The target is a type II toxin-antitoxin system RelE/ParE family toxin from Chryseobacterium.

Target sequence: MAKRLKWTEFSKSQRKDILEYWNTRNKSKEYSRKLNELFDKIALMILEYPEIGLKISGSECRGRLIRDYYIIYINSEKSIEILSIFDTRQNPEKLEKILGL

Starting minibinder sequence: MSIKEFLKKYDPKTAKKWVRVLKRVQKKLGLTEEEFQKLLEKQNDPKEFIAFIVAAVALLKRQ

Structure prediction before any mutation:
């Protein structure tokens, strides 16, 4: 059976929020469409090369930085599960909001 | 190295705000001060530190 690619509800929400941010800032969907395609390509690249991300010390996760976004995932026998995607240029207040603190 | 010293190295202008955020993360993870500090001491790099924090919280939110 082929390995499955899954986005958690949390990572889907983060992805959606990122796209909405750019739509609002640019008053256009042009950049967010290209960015959305990039996120799909990144996920497929991780599925093809599951060890491309560096092991995150102290966790079962791996992470890969692509442009300004850090993609956090778990590689298991049956699936690649995308747990989070976030802008690495976060300030404390933005991170607190993203994490629901 | 203490959490405060680490954060001053990472972003000295926002260190106080980061301390506040990290205390809330510690509480959400249910960790003692000592347990949380040991986990932070294993991080070598500010970006890895942020990634670790996000990974830990994302694992709690895993459906």
């Amino acid at each position: 059976m082929a390995k499955r690619l899954k986005w958690t509800e949390f990572s889907k929400s983060q992805r959606k929020d990122i796209l909405e941010y750019w739509n609002t800032r640019n008053k256009s969907k042009e950049y967010s469409r290209k960015l959305n395609e990039l996120f799909d390509k990144i996920a497929l690249m991780i599925l093809e090369y599951p060890e491309i991300g560096l092991k995150i010390s102290g966790s079962e996760c791996r992470g890969r930085l692509i442009r300004d976004y850090y993609i956090i995932y778990i590689n298991s026998e049956k699936s690649i599960e995308i747990l989070s995607i976030f802008d690495t240029r976060q300030n404390p207040e933005k991170l607190e909001k993203i994490l629901g603190l | 190295m203490s959490i405060k010293e680490f954060l001053k190295k990472y972003d000295p202008k926002t260190a106080k705000k980061w301390v506040r955020v990290l205390k809330r993360v510690q509480k959400k993870l249910g960790l003692t001060e000592e347990e949380f500090q040991k986990l932070l001491e294993k991080q070598n790099d500010p970006k890895e530190f942020i990634a670790f924090i996000v990974a830990a919280v994302a694992l709690l939110k895993r459906q």

All structures and changes in binding described here are computed predictions; none has been measured.

## Mutant 1: Gln63→Asn

With Gln63→Asn on the binder, predicted binding is about level with the baseline, here the starting design. The binder's last residue only grazes target Glu9, and the shorter asparagine has no lasting contact. There seems to be little to lose here, and the baseline keeps Gln63.

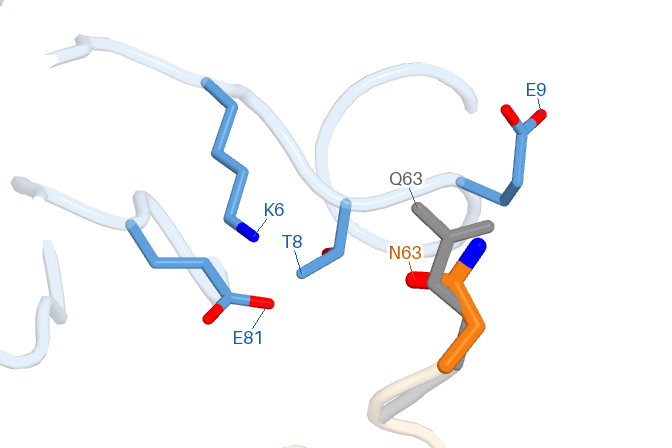
Gln63→Asn near target Glu9 and Glu81, with the old side chain in gray, the new one in orange and target residues in blue. Throughout, dashed lines are the polar contacts of just the one model drawn; the text counts only contacts that most of the models share.

## Mutant 2: Val57→Ala + Ala58→Pro

The model says Val57→Ala + Ala58→Pro weakens the interface. In the binder's fourth helix, Val57 rests against target Leu99, and Ala58 against target Phe10 and Leu83; the mutant cannot be placed reliably on the target. Alanine offers less hydrophobic surface and proline tends to disrupt a helix, so either could be responsible. Neither is kept.

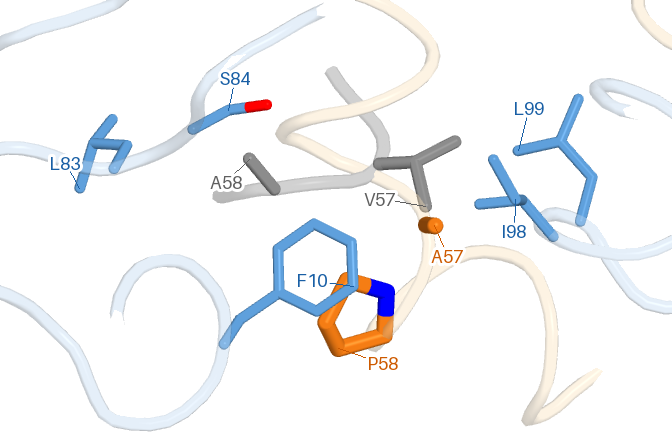
Val57→Ala + Ala58→Pro beside target Phe10, Leu83 and Leu99.

## Mutant 3: Thr14→Trp

Thr14→Trp is predicted to make the binder neither more nor less potent at binding. Both side chains reach from the second helix to target Pro92, so the large ring finds no new partner. Elsewhere, gains such as a salt bridge from binder Arg20 to target Glu96 come with lost contacts to target Asn91 and Gly58. Thr14 stays.

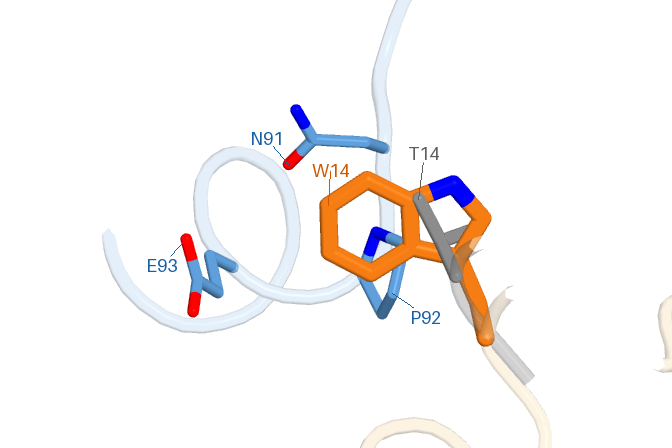
Thr14→Trp beside target Asn91, Pro92 and Glu93.

## Mutant 4: Ala55→Tyr

Ala55→Tyr is worth a look because it impairs predicted binding. Ala55, in the fourth helix, sits against target Cys61 and Ile72, and with tyrosine the model finds no dependable binding position. A space that suits a methyl group probably cannot hold an aromatic ring, and the change is dropped.

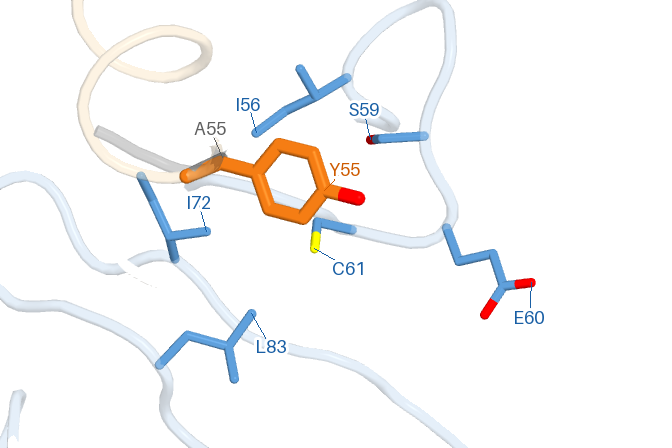
Ala55→Tyr among target Ile56, Cys61, Ile72 and Leu83.

## Mutant 5: Val21→Glu + Arg24→Pro

The Val21→Glu + Arg24→Pro mutant is expected to lose affinity. In the baseline's second helix, Val21 touches target Pro92 and Glu96, while Arg24 forms a salt bridge with Glu96 and a hydrogen bond to the backbone of target Leu101. The mutant's placement is uncertain. Glutamate may repel Glu96, and proline removes a positive charge and may distort the helix, but their effects cannot be separated. Both are discarded.

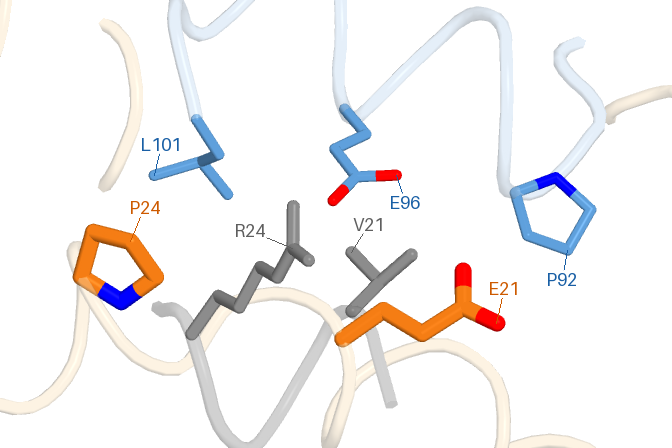
Val21→Glu + Arg24→Pro laid onto the earlier design's pose, with target Pro92, Glu96 and Leu101.

## Mutant 6: Ala51→Leu

With Ala51→Leu on the binder, predicted binding goes up. Alanine at this fourth-helix position touches only target Tyr70, whereas leucine also reaches target Ile56 and Phe86, apparently filling spare hydrophobic space. Further along, binder Arg62 picks up target Ile74 and binder Ala55 loses target Ile72. Leu51 joins the baseline.

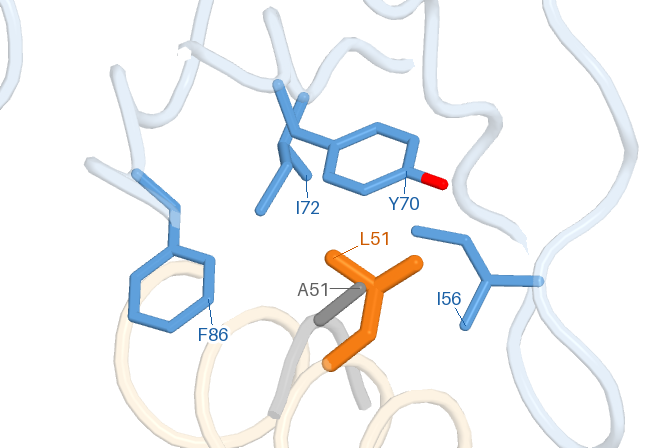
Ala51→Leu among target Ile56, Tyr70, Ile72 and Phe86.

## Mutant 7: Trp18→Val

According to the model, Trp18→Val leaves the interface about as strong as before. Trp18, in the second helix, covers target Pro92 and Leu95, and valine retains only Pro92. Binder Thr14, Lys17 and Val21 also let go of that proline, while binder Tyr10 comes into contact with it, which may partly compensate. The baseline keeps Trp18.

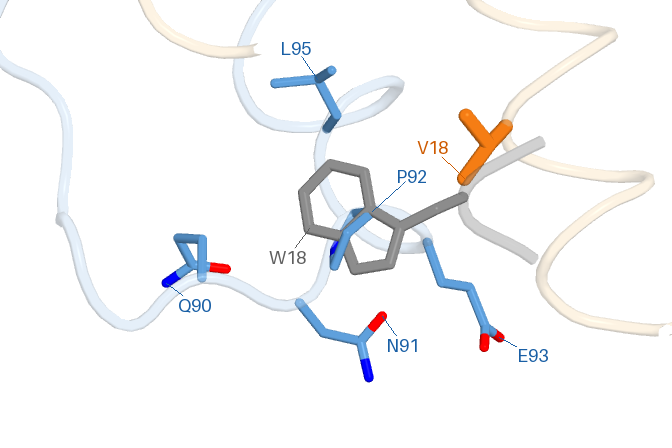
Trp18→Val beside target Asn91, Pro92 and Leu95.

## Mutant 8: Leu51→Gln

Leu51→Gln renders the binder far less potent in the prediction. Leucine lies among target Ile56, Tyr70 and Phe86, but the glutamine mutant has no reliable fit to the target. The side chains are similar in size, so the likely cost is burying a polar amide in a largely hydrophobic site. Leu51 stays.

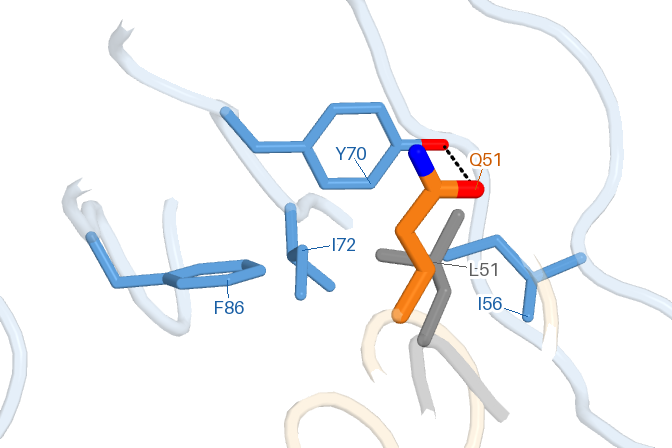
Leu51→Gln among target Ile56, Tyr70, Ile72 and Phe86.

## Mutant 9: Lys47→Leu

Lys47→Leu deserves a look because it greatly improves predicted binding. Early in the fourth helix, lysine only brushes target Tyr70, whereas leucine settles against it, plausibly extending the hydrophobic patch formed by binder Leu51 one turn away. Binder Gln43 also regains a hydrogen bond to the backbone of target Ser57, and binder Phe52 and Val54 pick up target Ile56 and Leu95, respectively. The baseline now carries Leu47 and Leu51.

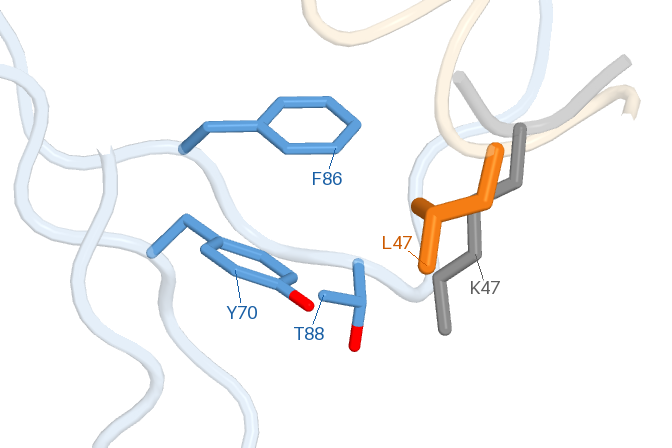
Lys47→Leu beside target Tyr70, Phe86 and Thr88.

## Mutant 10: Phe52→His + Ala58→Tyr

The Phe52→His + Ala58→Tyr mutant is predicted to lose a great deal of affinity. In the baseline, Phe52 lies along the target loop at Ile56, Gly58 and Ser59, and Ala58 fits against target Phe10 and Leu83. In the mutant the binder shifts: His52 touches target Leu54 and Ile56 and hydrogen-bonds to target Tyr70 and the Lys55 backbone, while Tyr58 meets target Ile72 and Ile98. Crowding at 58, lost hydrophobic surface at 52, or both may outweigh the new hydrogen bonds. Neither change is kept.

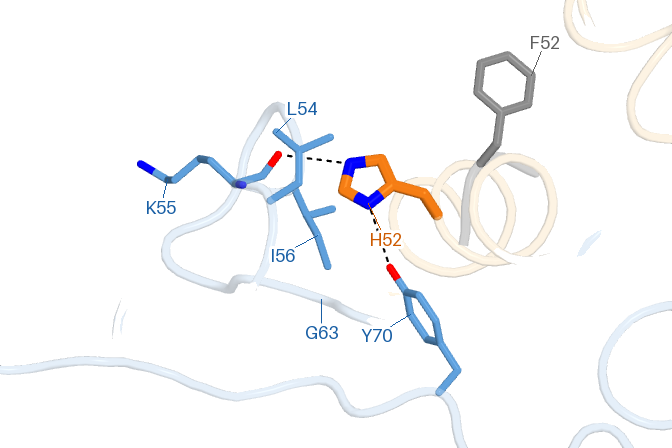
Phe52→His near target Leu54, Lys55, Ile56 and Tyr70, with the old binder laid onto the new pose.

## Mutant 11: Lys61→Met

With Lys61→Met on the binder, predicted binding is essentially flat. Near the end of the fourth helix, lysine contacts target Phe10 and Leu99 and hydrogen-bonds to the Leu99 backbone. Methionine keeps only Phe10, and binder Val54 also loses Leu99. An uncharged side chain beside the aromatic ring may offset those losses. The baseline is unchanged.

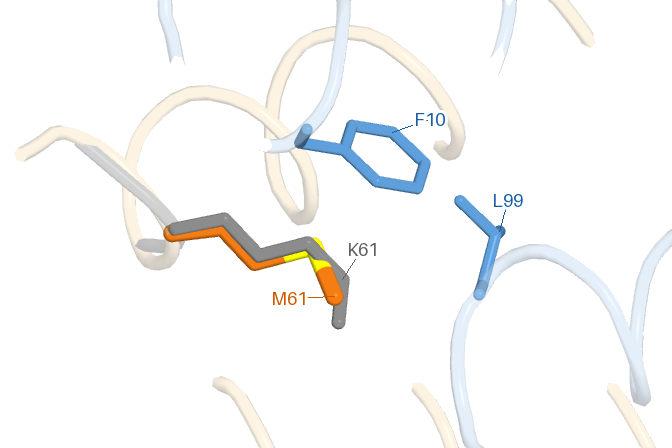
Lys61→Met beside target Phe10 and Leu99.

## Mutant 12: Leu60→Ile + Lys61→Met

The model says Leu60→Ile + Lys61→Met strengthens the interface. Met61 gives up lysine's contacts with target Leu99 but now reaches target Ile98 as well as Phe10. In the second helix, binder Val21 trades target Pro92 for Leu95 and Leu99, while binder Arg24 loses its polar links to target Glu96 and Leu101. Neither residue at 60 holds a target contact, yet Met61 alone makes little difference, so isoleucine may act indirectly, perhaps by adjusting how the helices sit. Both changes enter the baseline.

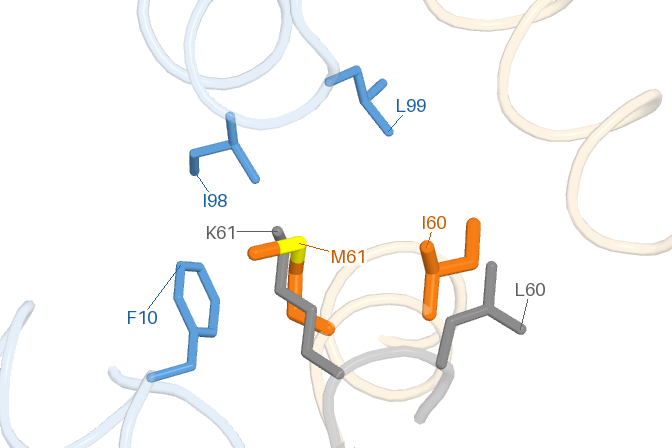
Leu60→Ile + Lys61→Met with target Phe10, Ile98 and Leu99.

## Mutant 13: Val57→Ile

Val57→Ile is predicted to make the binder less potent. Either side chain touches target Leu95 and Leu99, and binder Leu51 and Leu59 even gain contacts, with target Phe86 and Ile74 respectively. The contacts do not explain the decline, although the extra methyl group could be a tight fit. Val57 stays.

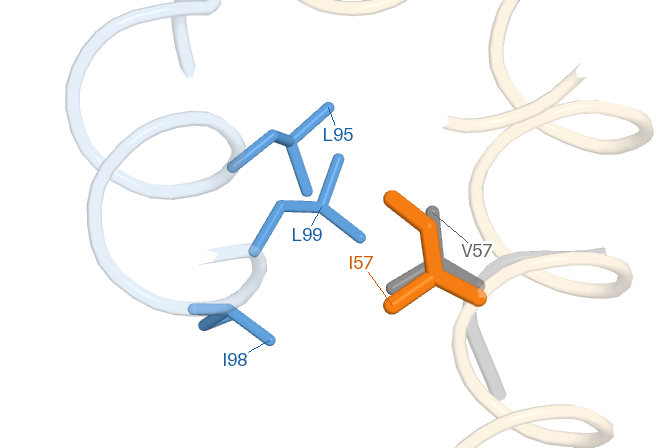
Val57→Ile beside target Leu95, Ile98 and Leu99.

## Mutant 14: Met61→Lys

Met61→Lys merits a look because it severely impairs predicted binding. Lysine recovers its hydrogen bond to the target Leu99 backbone, and binder Arg24 its salt bridge with target Glu96. However, position 61 loses target Ile98, and binder Val21 withdraws from target Leu95 and Leu99, suggesting that these hydrophobic contacts matter more. Ile60 is still present, so it does not deliver the gain of mutant 12 by itself. The baseline keeps the pair.

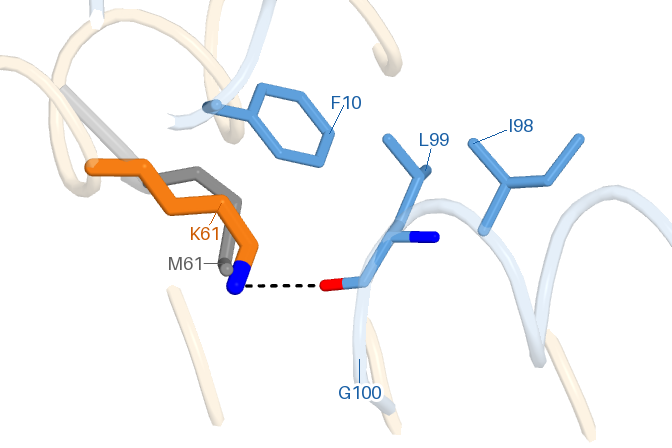
Met61→Lys beside target Phe10, Ile98, Leu99 and Gly100.

## Mutant 15: Arg62→Gln

The Arg62→Gln mutant is expected to keep roughly the baseline's affinity. At the end of the fourth helix, arginine forms a salt bridge with target Glu81 and leans on target Leu83. Glutamine hydrogen-bonds to Glu81 instead, while binder Leu51 and Ala58 pick up target Phe86 and Phe10, respectively. The charge appears dispensable, but with no clear gain Arg62 remains.

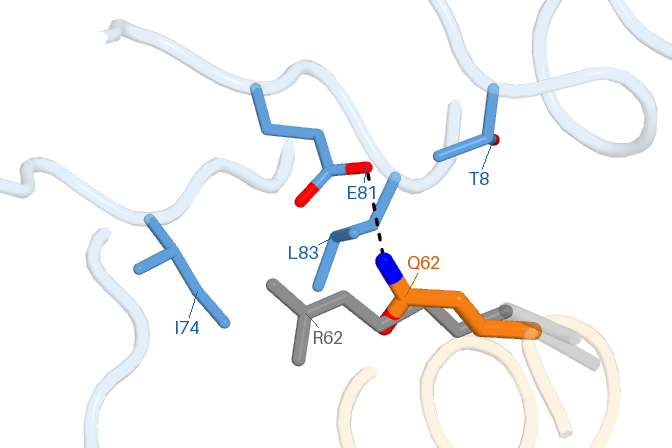
Arg62→Gln near target Ile74, Glu81 and Leu83.

## Mutant 16: Val25→Phe

With Val25→Phe on the binder, predicted binding goes down. Valine in the second helix just grazes target Leu99, and phenylalanine merely skims target Leu101. Binder Val21 loses Leu99, and binder Arg24 swaps its hydrogen bond to that residue's backbone for a salt bridge with target Glu96. The ring seems to disturb its neighbours without adding useful contact, and it is dropped.

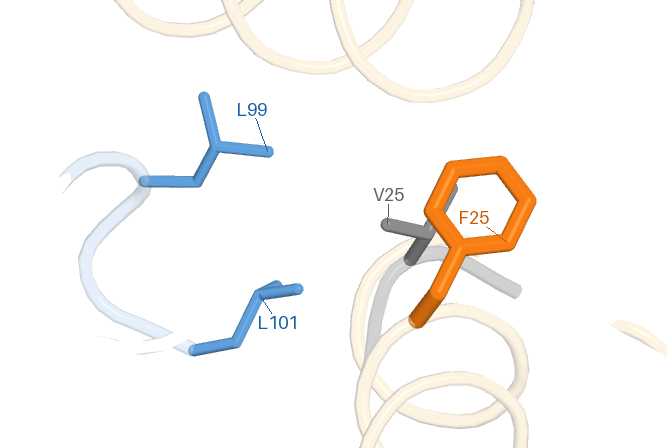
Val25→Phe beside target Leu99 and Leu101.

## Mutant 17: Gln37→Asn + Val57→Ile

In the model, Gln37→Asn + Val57→Ile weakens the interface. Position 37, in the binder's third helix, has no persistent target contact with either residue. Ile57 keeps target Leu99 but loses Leu95, and binder Val21 loses both. Val57→Ile is unfavorable alone, making it the likelier cause, though Asn37 may contribute. Neither is kept.

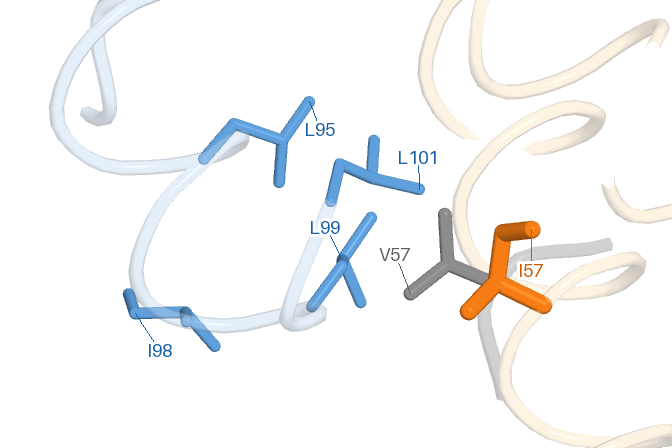
Val57→Ile with target Leu95, Ile98, Leu99 and Leu101.

## Final design and target preferences

The best design carries Lys47→Leu + Ala51→Leu + Leu60→Ile + Lys61→Met. It is predicted to bind far better than the starting design, and its interface is modelled with confidence.

Final sequence: MSIKEFLKKYDPKTAKKWVRVLKRVQKKLGLTEEEFQKLLEKQNDPLEFILFIVAAVALIMRQ

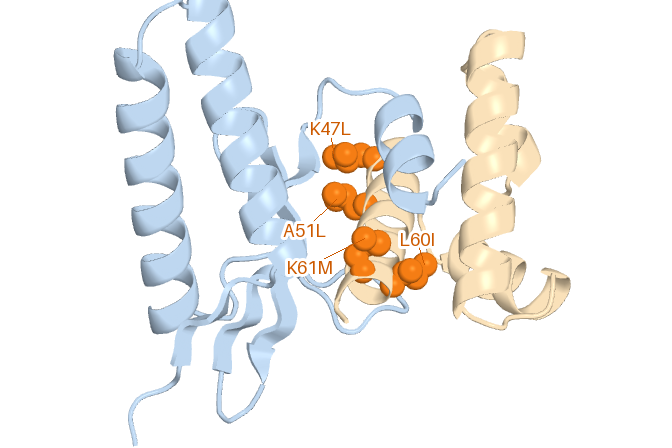
The whole final complex, with the target in pale blue, the binder in pale orange and the side chains that differ from the start as orange spheres.

The predictions favor a closely fitted hydrophobic face on the binder's fourth helix. Leucines at 47 and 51 cover target Tyr70, Ile50 and Val54 meet target Phe86, and Phe52 lies on the target loop around Ile56. Further along, the favored side chains are smaller: alanine at 55, valine at 57 and probably alanine at 58, which is only changed in combination. Methionine at 61, against target Phe10 and Ile98, helps when paired with Ile60. Position 62 accepts arginine or glutamine opposite target Glu81.

On the second helix, the predictions favor keeping Val21 against target Leu95 and Leu99, while binder Lys17 and Arg20 pair with target Glu93 and Glu96. Positions 14 and 18 tolerate the size changes tried.

The predictions disfavor lysine at 47, a polar amide at 51 and extra bulk at 25, 55 or 57. Prolines in the contacting helices also look risky, though each comes with a second change. Trading hydrophobic contact for a hydrogen bond or salt bridge is generally not predicted to improve binding to this target.